# Tuning a helical minibinder against a YCII-related protein

A tryptophan on a loop, next to a phenylalanine, is the landmark of this site on a YCII-related domain-containing protein from Streptomyces. The binder is an 81-residue helical miniprotein. Nothing here is measured: the structures and outcomes all come from a predictive model.

Target sequence: MHLLIYVFTEPRASAEEALEPFRQHENNDGNWVGEWDWWAEGGRWHGHLDGRNKAAASEVRGMETFPASPFGFLTLQGEWVAREFWDDNGSQKTADYEARYSQYLASVPDETVVTVVDIHS

Starting binder: MLSKEEVFRILEVFDYAIDIVDEQLAAGEIDPDEGERLIEEAKEIVEERLRNFPEYSPDMLFFLDQQGPIVVNIYRKREAQ

Backbone model:
Amino acid sequence: MHLLIYVFTEPRASAEEALEPFRQHENNDGNWVGEWDWWAEGGRWHGHLDGRNKAAASEVRGMETFPASPFGFLTLQGEWVAREFWDDNGSQKTADYEARYSQYLASVPDETVVTVVDIHS
Amino acid sequence: MLSKEEVFRILEVFDYAIDIVDEQLAAGEIDPDEGERLIEEAKEIVEERLRNFPEYSPDMLFFLDQQGPIVVNIYRKREAQ
């Protein structure tokens, strides 16, 4: 399944390096962990940011995109924040996610790089 | 009543249908308008199957809505060049 993810990084940091901890693998306990088995910059959402796959957070704040928010995002601190399919309180969790995304995008430094990523799982 | 596993399989079938439309667009077998119609038809089928899922969430609808227009828009941009 393909999901639209925004990866937030410092201007000279690598989105590839930020995503690597979330690669699907079997951990030492035999459990399958991670978020993606492969990913592409842009992918199904190529050109999503006014014809680009990367833009400064200050630019993204002023864009009208479709969809208007990602399925999930990866923070500067390495936190994976995403919507949930299996939500027992779906309307509330959706609203909480949208608020969290909006507040996060507003809060990061202007020069923060937003990379559009198509993750496959 | 659908289980979470059954819902996941339904969403995977929808995701696969998008890959098929993408292949048909790349091969020139259909145009972007027909691609959009096929994706919307697949979405309607999935929504019908999910209507009885008691834990239906807005994020499942968001998942369905985000997929189709992006693929077709890429091919429309390519044709305009």
């Amino acid at each position: 399944m393909h999901l639209l993810i925004y990866v937030f990084t410092e201007p000279r940091a690598s989105a590839e390096e930020a995503l690597e901890p979330f690669r699907q693998h079997e951990n030492n306990d035999g459990n399958w962990v991670g978020e993606w088995d492969w990913w592409a910059e842009g992918g199904r959402w190529h050109g999503h940011l006014d014809g680009r796959n990367k833009a400064a957070a200050s630019e993204v704040r002023g864009m009208e995109t479709f969809p208007a928010s990602p399925f999930g995002f990866l923070t500067l601190q390495g936190e994976w924040v995403a919507r949930e399919f299996w939500d027992d309180n779906g309307s509330q969790k959706t609203a909480d996610y949208e608020a969290r995304y909006s507040q996060y995008l507003a809060s990061v430094p202007d020069e923060t790089v937003v990379t559009v990523v198509d993750i496959h799982s | 009543m659908l289980s979470k596993e059954e819902v996941f399989r339904i969403l995977e079938v929808f995701d696969y249908a998008i890959d098929i439309v993408d292949e048909q667009l790349a091969a020139g077998e259909i145009d972007p308008d027909e691609g959009e119609r096929l994706i919307e038809e697949a979405k309607e089928i999935v929504e019908e199957r999910l209507r009885n899922f008691p834990e239906y969430s807005p994020d499942m609808l968001f998942f369905l809505d985000q997929q189709g227009p992006i693929v077709v828009n890429i091919y429309r941009k390519r044709e305009a060049q």

The binder's first helix lies against target W86, M1 and R44, and its third against target F85, F71, W45 and F66. Each variant mutates the running best, initially the starting binder.

## R to K at position 51, Y to Q at 56, S to A at 57, P to L at 69

Binder S57 hydrogen-bonds to the target's F85 backbone and P69 touches target F66; R51 and Y56 have no steady partner. Predicted affinity is higher, and all four mutations carry forward. The pose shifts: binder A57 loses its bond, Q56 gains one to the target's W86 backbone, and D59 gives up a salt bridge with target R83. No single mutation can be credited.

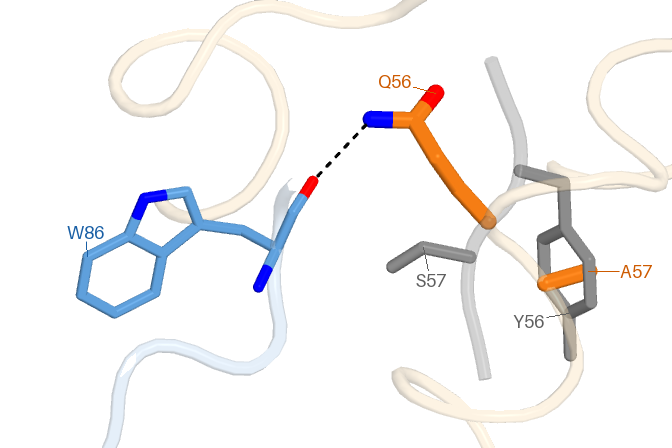
S to A at 57 and Y to Q at 56 near target W86, with old side chains gray, new ones orange and target residues blue. Throughout, dashed lines are the polar contacts of just the one model drawn; the text follows the consensus of the predictions, so the two can differ.

## F to E at position 8, F to M at 63, N to E at 73

Binder F8 rests on target W86, F63 nestles among target M1, L3, F71 and F85, and N73 grazes target F66. This variant is much less likely to bind, by the model, which cannot place it confidently. Removing two aromatic rings probably strips away important hydrophobic packing.

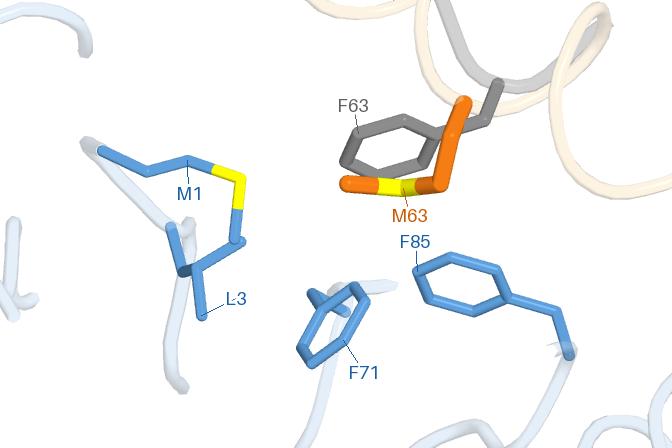
F to M at 63 among target M1, L3, F71 and F85.

## I to D at position 18, V to M at 71, N to A at 73

Binder I18 and V71 both lean on target R44, with V71 also touching target W45; N73 remains peripheral. The variant ranks far lower, with no reliable pose. Arginine has a hydrocarbon stem as well as a charge, and that stem may prefer its original branched neighbors.

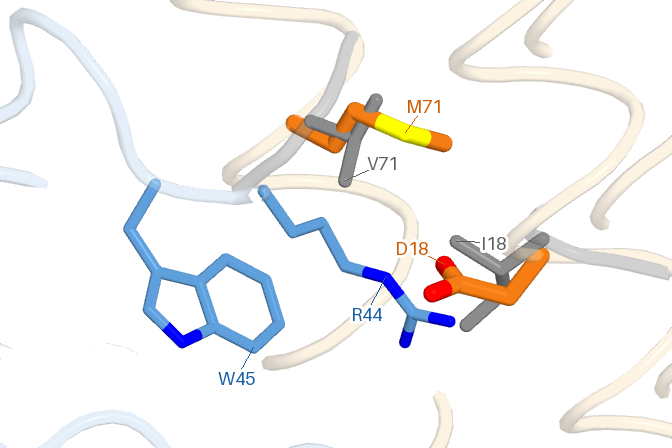
V to M at 71 and I to D at 18 with target R44 and W45.

## K to R at position 4, D to A at 59

Binder K4 lies on target W86, and D59 on target F85. Together the mutations are predicted to destabilize the complex greatly. Both contacts survive, and binder R4 adds a salt bridge to target E35, while binder V71 leaves target R44. These changes hardly explain so large a drop.

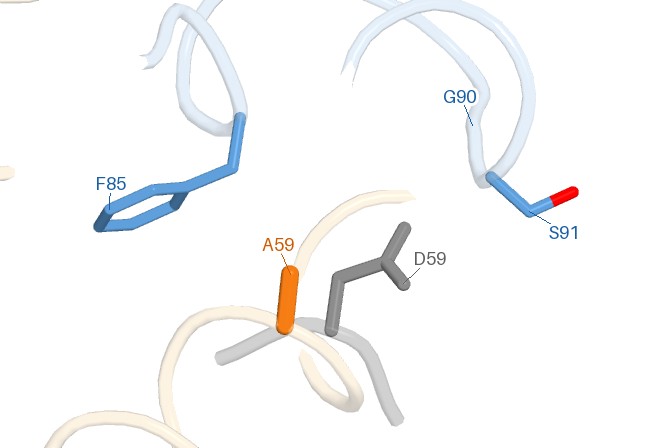
D to A at 59 with target F85, G90 and S91.

## V to A at position 7, Q to L at 24

Binder V7 touches target W86, whereas Q24 has no lasting contact. Predicted affinity is lower. Binder A7 still reaches the tryptophan, but alanine presumably covers less of the ring.

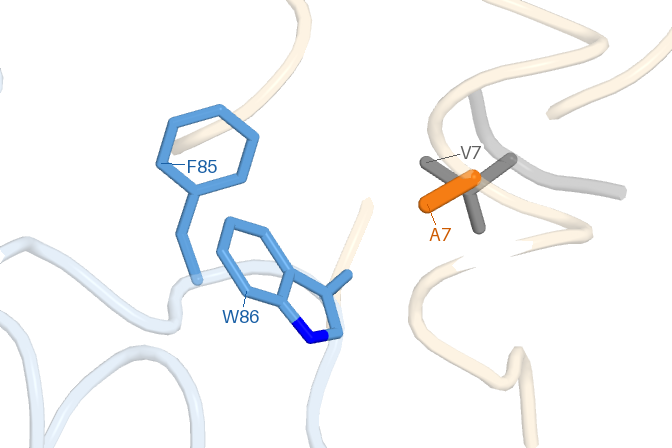
V to A at 7 beside target F85 and W86.

## K to R at position 4, L to M at 38, D to E at 59, F to M at 63

Binder K4 meets target W86, D59 meets target F85, and F63 fills its hydrophobic cluster; L38 is off the interface. The variant is predicted to bind far more weakly. Binder M63 keeps target F71 and F85 but loses target M1 and L3, suggesting that a flexible chain fills this space less well than a ring.

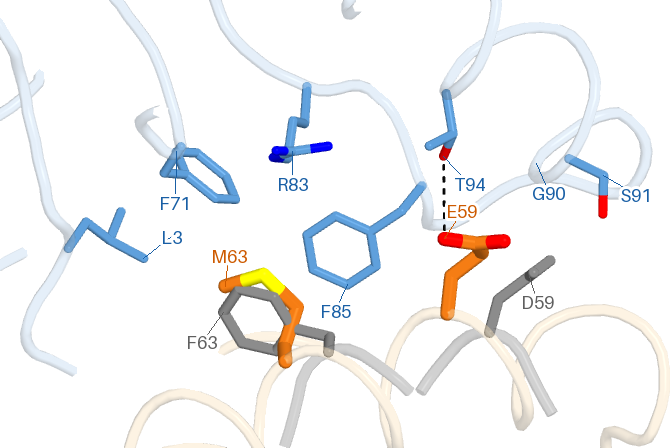
F to M at 63 and D to E at 59 with target L3, F71, F85 and T94.

## L to F at position 2, I to K at 18, Q to K at 66

Binder I18 sits against target R44, while L2 and Q66 only brush target W86 and P67, respectively. The ranking falls sharply, and no dependable pose emerges. Lysine may repel the arginine, but a variant with aspartate here also fares badly, so lost nonpolar packing is the more general candidate.

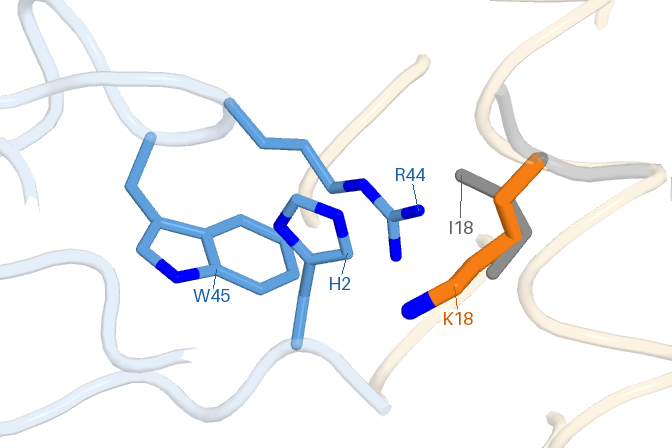
I to K at 18 near target H2, R44 and W45.

## D to L at position 15, F to L at 63, K to I at 77

Binder D15 forms a salt bridge with target R44 and a hydrogen bond to the target's H2 backbone. Binder K77 pairs with target D50, and F63 occupies its cluster. By the model, binding is far less likely, and the pose is uncertain. Two salt bridges and a ring go at once, and any could matter.

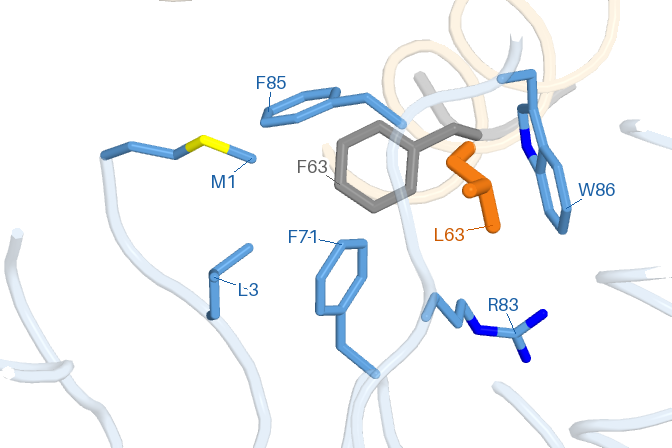
F to L at 63 among target M1, L3, F71 and F85.

## M to F at position 60, I to A at 70

Binder M60 contacts target F85, and I70 contacts target L4, W45 and P67. The pair is predicted to destabilize the complex. Binder F60 stays on target F85, A70 touches target F66 instead, and F63 loses target M1. Crowding at 60 or thinner packing at 70 could be responsible.

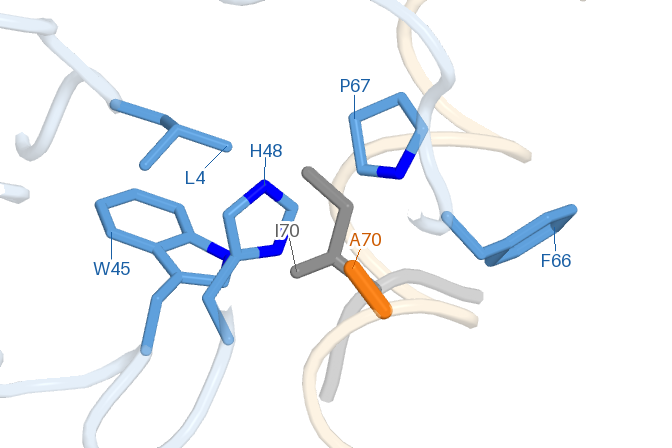
I to A at 70 with target L4, W45, F66 and P67.

## K to L at position 4, M to A at 60, I to K at 70

Binder K4 touches target W86, M60 touches target F85, and I70 lies among target L4, W45 and P67. This combination ranks much lower and finds no convincing pose. It plausibly leaves a gap at 60 while forcing a charge into nonpolar surroundings at 70.

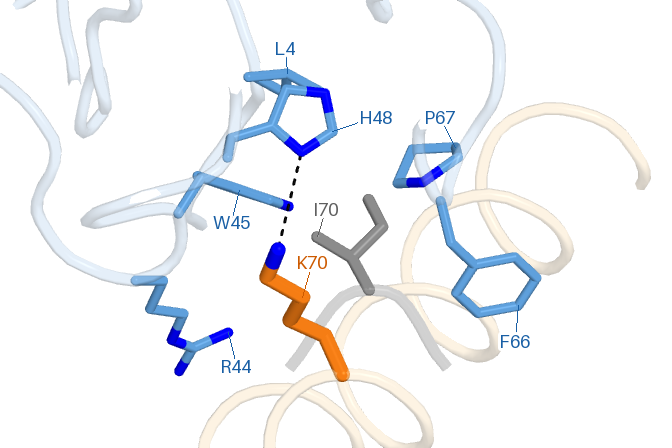
I to K at 70 with target L4, W45, F66 and P67.

## D to A at position 59, I to A at 70

Binder D59 adjoins target F85, and I70 still meets target L4, W45 and P67. The variant is predicted to bind more tightly and becomes the running best. Binder A59 touches target F85 and G90, and A70 touches target F66. Shedding a charge beside an aromatic ring may help, but both mutations also appear in lower-ranked variants, so context evidently matters.

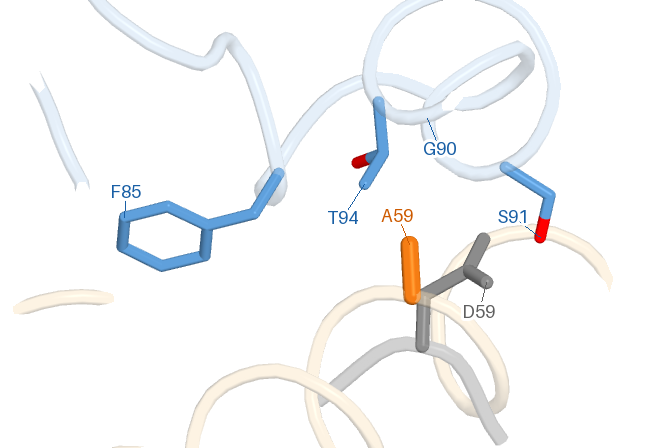
D to A at 59 with target F85, G90, S91 and T94.

## M to P at position 1, K to R at 4, F to M at 8, A to R at 59

Binder M1 touches target D88, K4 target W86, F8 target M1, F85 and W86, and A59 target F85 and G90. Predicted affinity is much lower. Binder R59 gains backbone hydrogen bonds and a salt bridge to target D88, but neither R4 nor M8 holds target W86. The new polar bonds apparently cannot repay the lost packing.

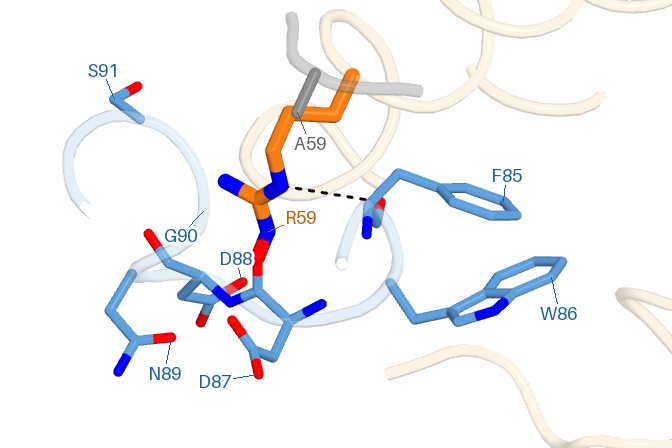
A to R at 59 beside target F85, W86, D87, D88 and G90.

## A to N at position 42, N to R at 73

Binder A42 has no steady target contact, and N73 skims target F66. The variant ranks lower. Binder R73 now lies against that ring, but Q66 and Q67 lose target F71. Asparagine, a poor helix former, may unsettle the binder's second helix.

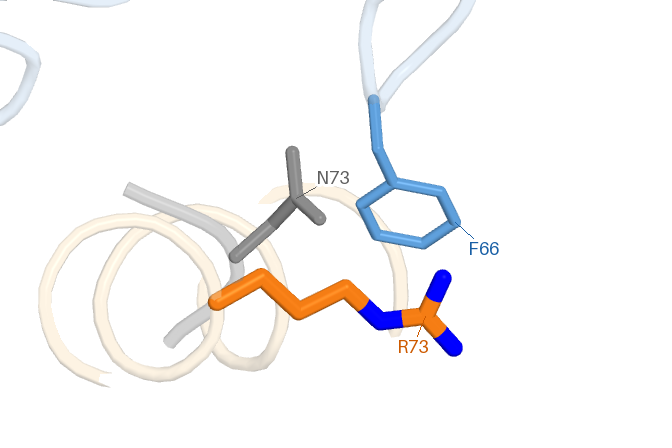
N to R at 73 beside target F66.

## D to S at position 19, E to R at 44, P to L at 58

Binder D19 makes a salt bridge with target R44, P58 scarcely reaches target S91, and E44 has no target partner. These mutations are predicted to stabilize the complex, and all are kept. Binder S19 hydrogen-bonds to target R44, so a charge seems unnecessary here. Replacing proline may steady the third helix, where binder Q56 now rests on target F85 and W86.

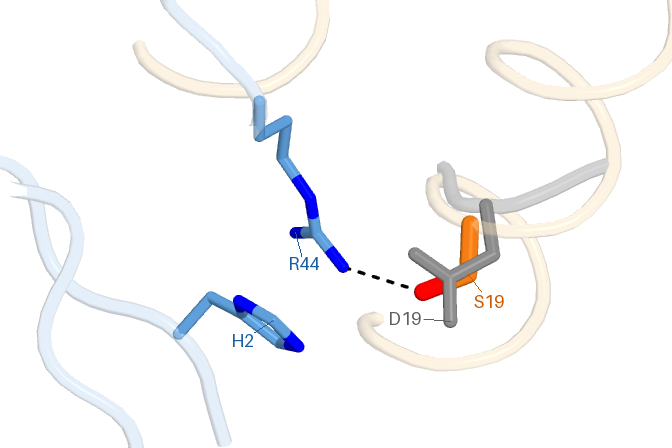
D to S at 19 near target H2 and R44.

## K to R at position 4, N to R at 73

Binder K4 lies on target W86, and N73 now has no steady contact. Predicted affinity is higher, giving a new running best. Binder R4 stays on the tryptophan, while R73 contacts target F66 and hydrogen-bonds to the target's E64 backbone. That bond is absent from the earlier R73 variant and may explain the difference, though neither arginine is tested alone.

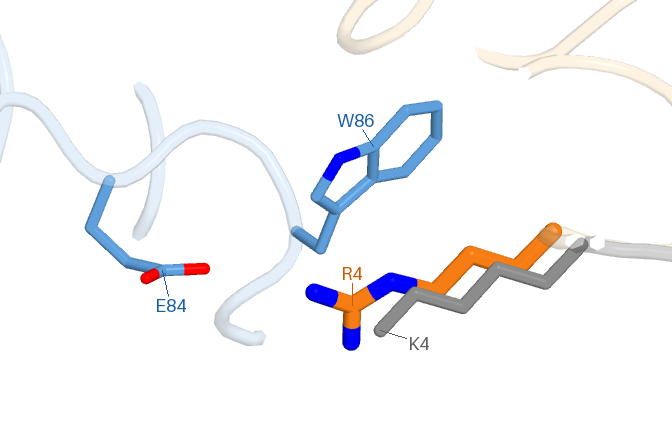
K to R at 4 near target E84 and W86.

## D to L at position 15, R to G at 78

Binder D15 links target R44 and the H2 backbone, and R78 bonds to the target's H46 backbone. Far weaker binding is predicted, without a trustworthy pose. Neither replacement side chain can hydrogen-bond, so the variant probably loses two anchors.

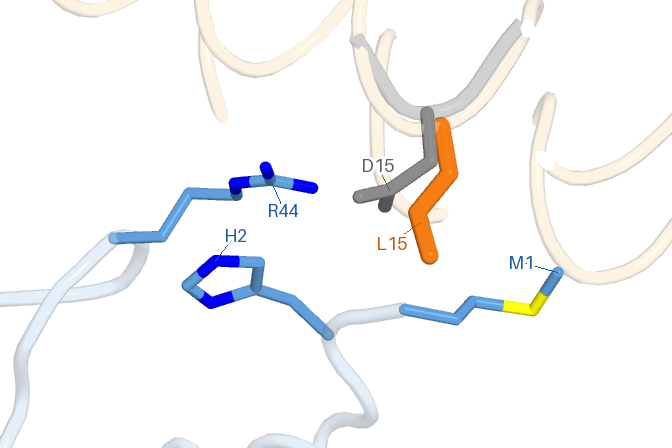
D to L at 15 with target M1, H2 and R44.

## R to N at position 4, F to A at 8, A to L at 59

Binder R4, F8 and A59 touch target W86, M1 and F85, respectively. The variant ranks far lower, and its placement is unresolved. Shorter side chains at 4 and 8 may uncover the target, while leucine may crowd position 59.

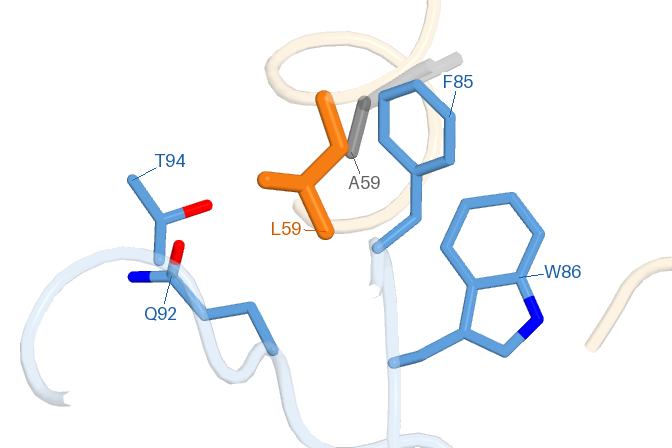
A to L at 59 with target F85, W86, Q92 and T94.

## What the predictions favor

The best design overall is the one that gains arginines at 4 and 73. It ranks far higher than the start and has a confidently modelled interface.

Final binder: MLSREEVFRILEVFDYAISIVDEQLAAGEIDPDEGERLIEEAKRIVEERLKNFPEQALAMLFFLDQQGLAVVRIYRKREAQ

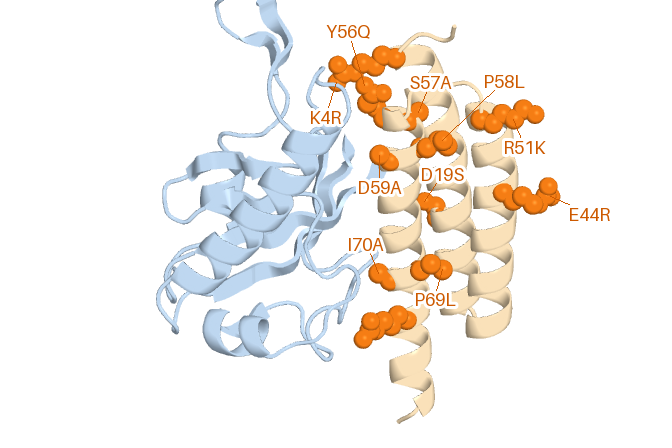
The final complex, with the target pale blue, the binder pale orange and side chains that differ from the start as orange spheres.

Because mutations come in groups, these preferences are inferences. The predictions favor hydrophobic cover for target M1, F71, F85 and W86, supplied by binder V7, F8, M60 and an aromatic F63, with a long basic side chain at 4. Around target R44, they favor an acid at binder position 15 and branched nonpolar residues at 18 and 71, while serine suffices at 19.

Alanines at binder positions 59 and 70 suit the model when paired. Binder Q67, R73 and R78 supply hydrogen bonds to the target's backbone. The changes to avoid are those that recur in lower-ranked variants: removing the rings at 8 or 63, replacing D15 with leucine, charging position 18, or putting a bulky side chain at 59.